A phenylalanine stands out among the arginines and threonines of a mostly helical site on the target, a transcription activator GCR1-like domain-containing protein from Phytophthora. Facing it is a helical minibinder of 94 residues. Every structure and effect on binding described here is a computed guess, presumably a reasonable one, and none has been measured.

Target: MLSKRPKDLYELWGEYEFGLNGLKPAKEFTAAERGANKFAYTRRKVFWDVVSAFVRTGFTSDVAIDKIYAAYGRQLSVTRILTALRTDKHQGGHPSLRL

Starting binder, the first working design: SDEELSRRFIRAIGEVLGLDDKEKEIVAEAYRSFFEENGSPTEAAAEVATFFYYEGDISEGQAIRLFERFIEVDPESRELRDRYREFLRKIRRR

What does F51L do in the binder's third helix, where the phenylalanine lies against the target's F39, T42, R43 and R86? The design ranks lower, and its placement on the target becomes uncertain. Leucine is hydrophobic too, but probably cannot replace a flat ring between aromatic and arginine side chains.

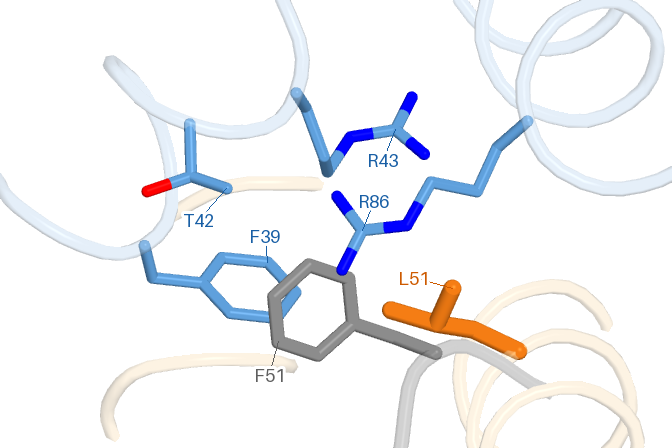
F51L beside the target's F39, T42, R43 and R86, with the old side chain gray, the new one orange and target residues blue. Here and below, any dashes link polar atoms that lie close in one sampled model; the text goes by what most predictions agree on, which may be fewer bonds.

How about E47Q, on the same helix, where the glutamate touches the target's R43 and T83, forming a salt bridge with one and a hydrogen bond with the other? Predicted affinity decreases sharply, and no reliable pose emerges. Glutamine keeps the shape and can still hydrogen-bond, so the missing charge is the likely cause.

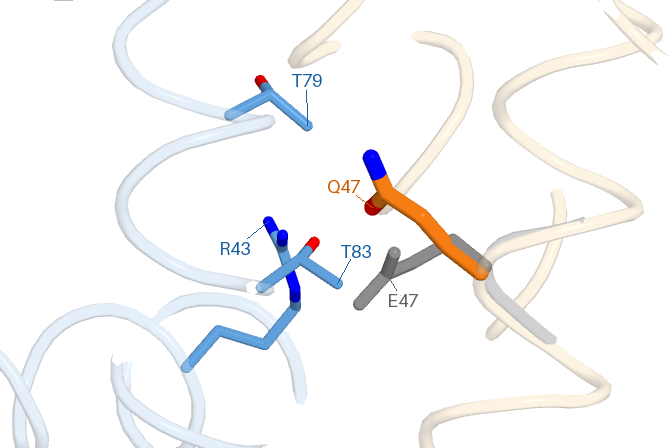
E47Q laid onto the earlier design's pose, with the target's R43, T79 and T83.

What follows from N38L, in the binder's second helix, where asparagine rests against the target's T79? The substitution is predicted to be harmless, but brings no gain. Leucine touches the same threonine, and its greater hydrophobicity seems to earn nothing.

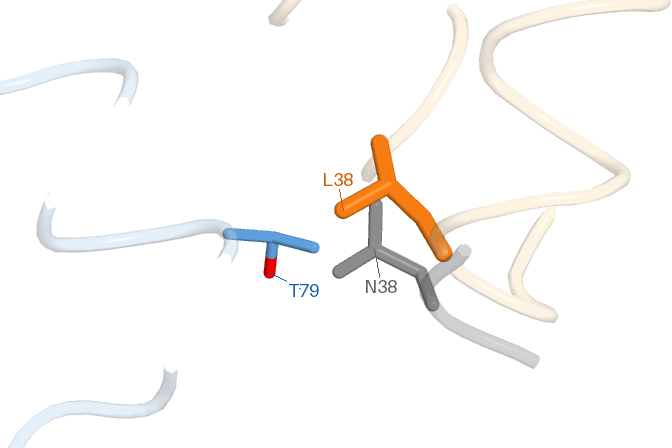
N38L next to the target's T79.

And Y54I, at a third-helix tyrosine that leans on the target's R86, T87 and H90 and makes a backbone hydrogen bond with H90? The design ranks about level, and the tyrosine stays. Isoleucine keeps the packing and loses that bond, while the binder's E37 gains one to the target's T79. A ring appears optional here.

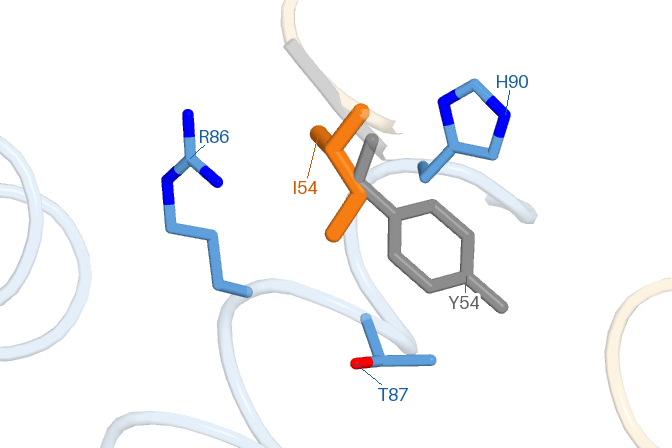
Y54I with the target's R86, T87 and H90.

What if N38S shortens the asparagine touching the target's T79? This is predicted to boost binding, and the result becomes the working design. Serine still meets T79, the binder's E37 now hydrogen-bonds to that threonine, and its K90 makes a backbone hydrogen bond with the target's Q91. A smaller residue may let the helix settle better, though the E37 bond alone brought no gain with Y54I.

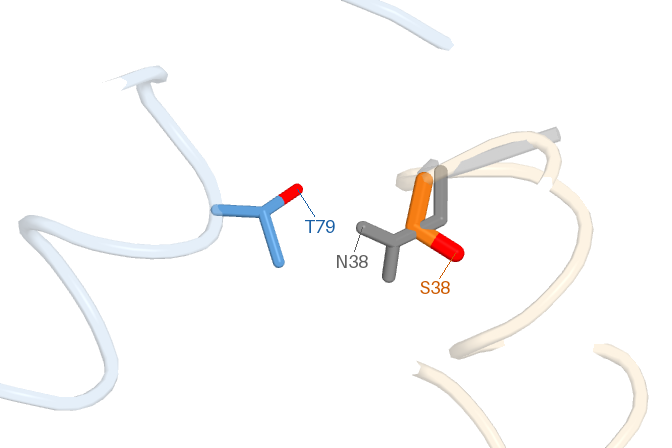
N38S beside the target's T79.

Where does E43S lead, given that this third-helix glutamate forms a salt bridge with the target's R80? The design ranks worse, with no dependable placement. Serine is short and neutral, so it presumably leaves the arginine without that partner.

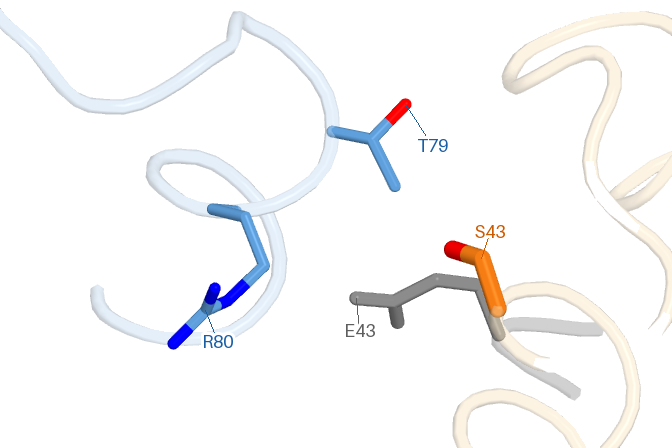
E43S near the target's T79 and R80.

What happens with E37D, at a second-helix glutamate that pairs with the target's R43 and R44, hydrogen-bonds to T79 and makes a backbone hydrogen bond with R5? Predicted affinity holds roughly steady, and E37 is retained. Aspartate keeps both salt bridges but drops the hydrogen bonds, suggesting that charge matters more than reach.

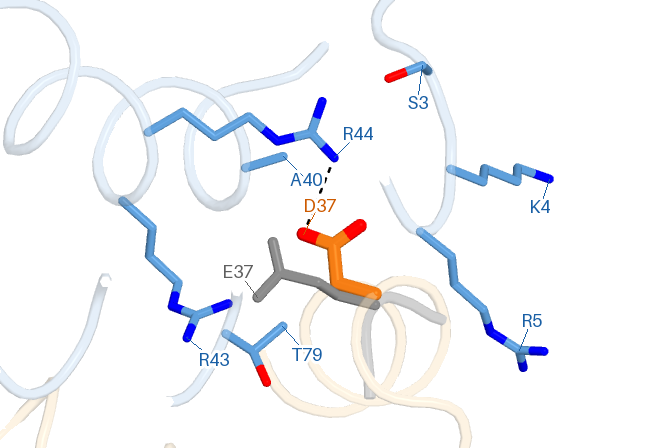
E37D among the target's S3, K4, R5, A40, R43, R44 and T79.

How does F52H fare, at a third-helix ring that packs against the target's F39? It is predicted to diminish binding. Histidine only grazes F39, and this smaller, more polar ring probably covers a hydrophobic neighbor less well.

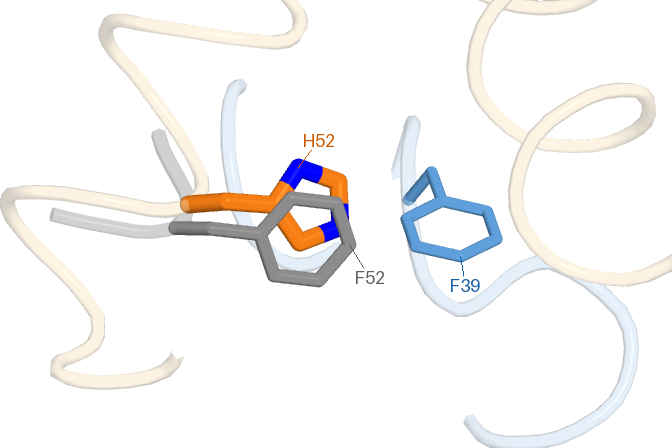
F52H opposite the target's F39.

What about E37L, putting leucine in place of the glutamate that bridges the target's R43 and R44? The design ranks far lower and cannot be placed with confidence. Unlike aspartate, leucine offers the arginines no countercharge, which plausibly explains the difference.

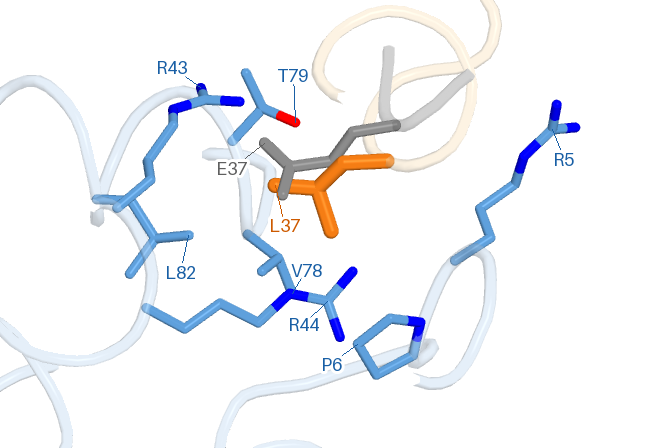
E37L with the target's R5, P6, R43, R44, V78, T79 and L82.

What comes of E55L, at the third-helix glutamate that forms a salt bridge with the target's R86? It is predicted to be very harmful, leaving the pose in doubt. Leucine could touch an arginine's carbon stem, but that apparently does not make up for the ion pair.

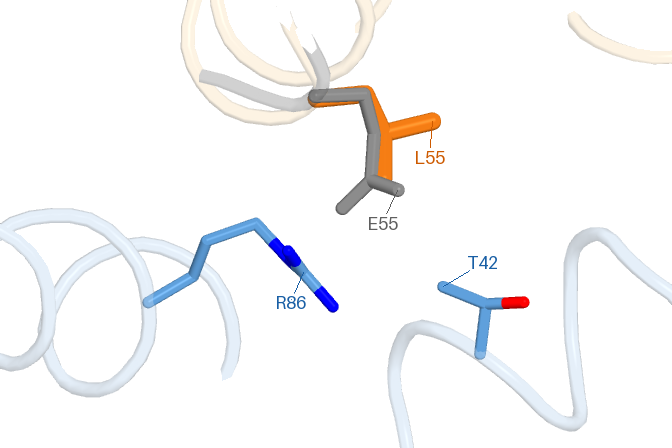
E55L near the target's T42 and R86.

What does E37V do to the glutamate facing the target's R5, R43, R44 and T79? Predicted affinity decreases steeply, and the binder finds no convincing position. Valine is also a poor helix former, but since leucine fares similarly, their shared lack of charge is the simpler explanation.

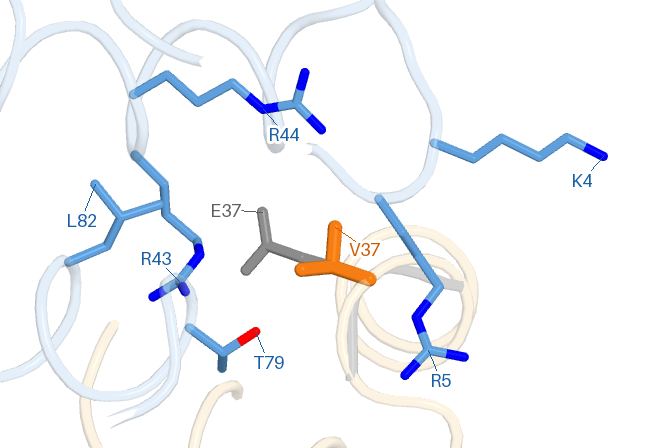
E37V laid onto the earlier design's pose, with the target's K4, R5, R43, R44, T79 and L82.

How does the second helix take F34W, where phenylalanine now contacts the target's F39 and R43? The design ranks much worse, with an unsettled pose. Tryptophan's larger double ring may crowd a space that phenylalanine already fills.

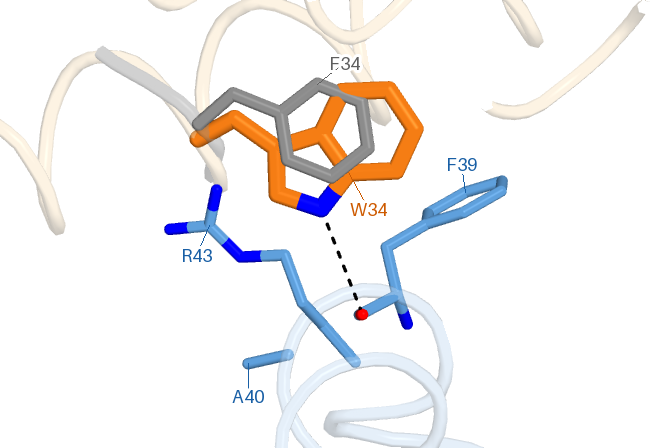
F34W beside the target's F39, A40 and R43.

What does F51L do with S38 in place, the ring still lying against the target's F39, T42, R43 and R86? It is predicted to diminish binding greatly, again without a trustworthy pose. The preference for phenylalanine seems to hold in both backgrounds.

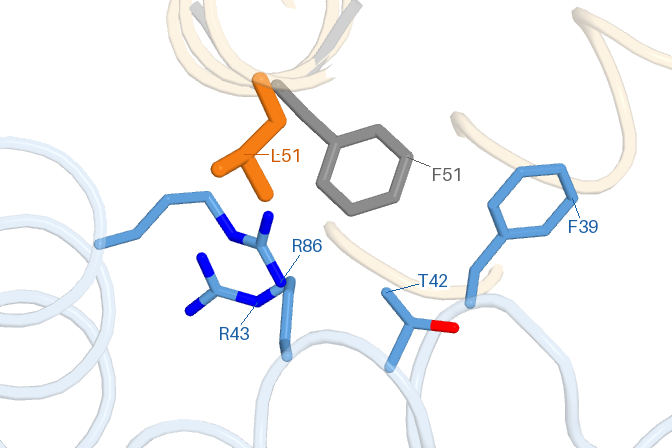
F51L laid onto the earlier design's pose, with the target's F39, T42, R43 and R86.

And F51W, enlarging the ring that meets those same target residues? This design ranks far lower, and its position is doubtful. Taken with leucine, it suggests that neither hydrophobicity nor aromaticity suffices, and that the space suits phenylalanine's size and shape.

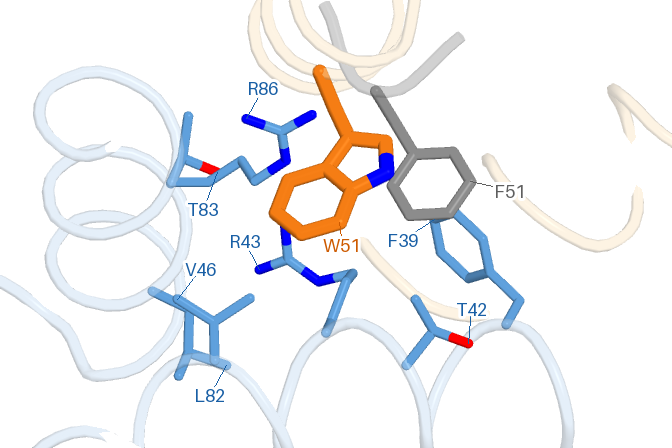
F51W amid the target's F39, T42, R43, V46, L82, T83 and R86.

How does E47Q play out alongside S38, with the glutamate still engaging the target's R43 and T83? Once more it is predicted to be severely harmful, and no firm pose results. The repeat supports the inference that this position needs its negative charge.

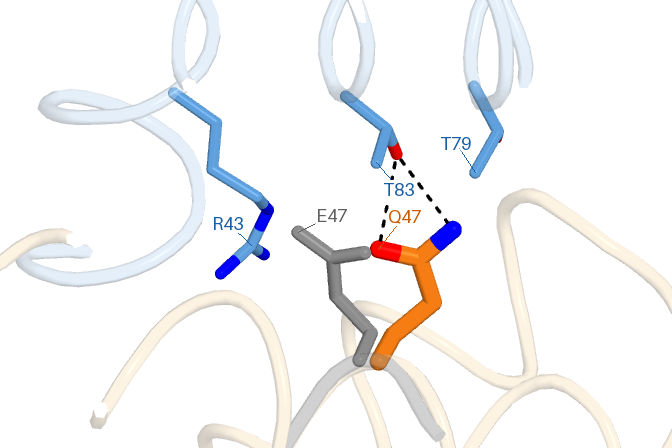
E47Q with the target's R43, T79 and T83.

What of E55Y, setting a ring where glutamate pairs with the target's R86? Predicted affinity decreases markedly, and the placement is unreliable. Tyrosine can stack on arginine, yet here, like leucine, it seems a poor substitute for an acid.

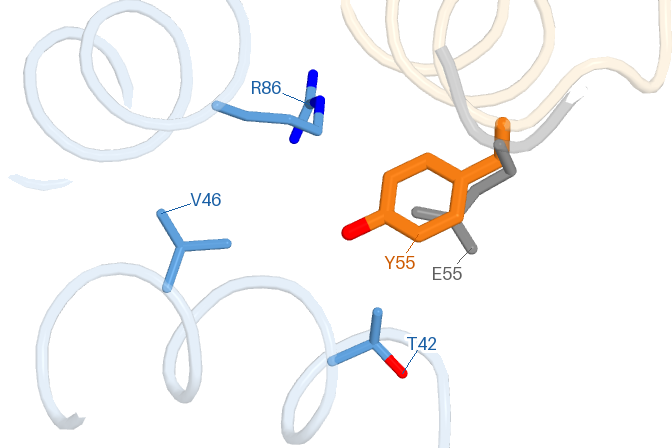
E55Y near the target's T42, V46 and R86.

What happens with S33V, at a second-helix serine that only brushes the target's F39 and A40? The design ranks far higher and takes over as the working design. Valine packs against both residues, probably filling a loose hydrophobic corner. The binder's E36 also gains contact with the target's K4, and its E55 now packs against the target's R86.

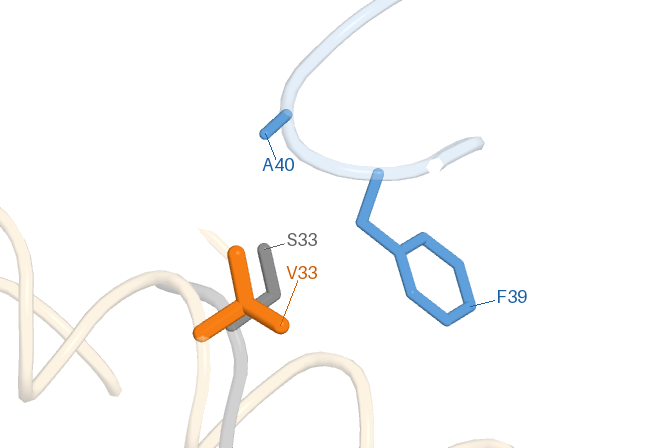
S33V facing the target's F39 and A40.

Where does K90A lead, in the binder's fifth helix, whose lysine forms a salt bridge with the target's D88? It is predicted to be helpful and is carried forward. Alanine gives up the bridge but has a backbone hydrogen bond with the target's Q91. Meanwhile the binder's E86 pairs with the target's R80, and the binder's R93 hydrogen-bonds to Q91. Removing a long, positive side chain may let this helix sit more comfortably against a basic surface.

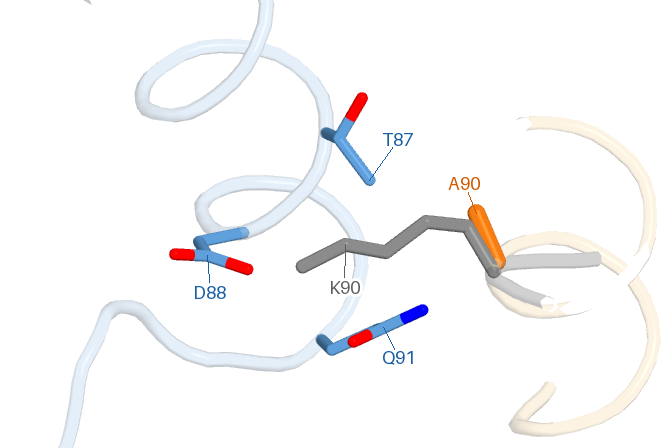
K90A with the target's T87, D88 and Q91.

The best design overall is therefore N38S+S33V+K90A, which ranks far better than the start and has a confidently predicted interface.

Final binder: SDEELSRRFIRAIGEVLGLDDKEKEIVAEAYRVFFEESGSPTEAAAEVATFFYYEGDISEGQAIRLFERFIEVDPESRELRDRYREFLRAIRRR

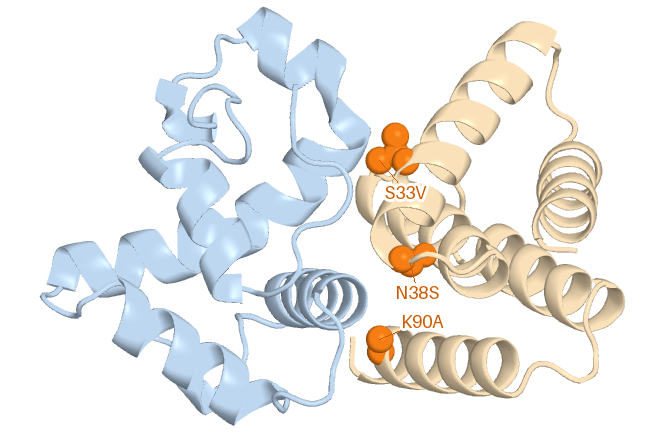
The whole final complex, with the target pale blue, the binder pale orange and side chains that differ from the start as orange spheres.

What, then, does this target want from a binder? The predictions favor close hydrophobic packing around the target's F39, supplied by phenylalanines at binder positions 34, 51 and 52 and valine at 33. They also favor acids facing the target's arginines: binder position 37 toward R43 and R44, 43 toward R80, 47 toward R43, and 55 toward R86. Glutamate serves throughout, and aspartate does about as well at 37.

At the edges, small residues are preferred, with serine at binder position 38 and alanine at 90, while 54 accepts either tyrosine or isoleucine. The changes to avoid, by these predictions, are neutralizing any of those acids, swapping in tryptophan at 34 or 51, and using leucine at 51 or histidine at 52.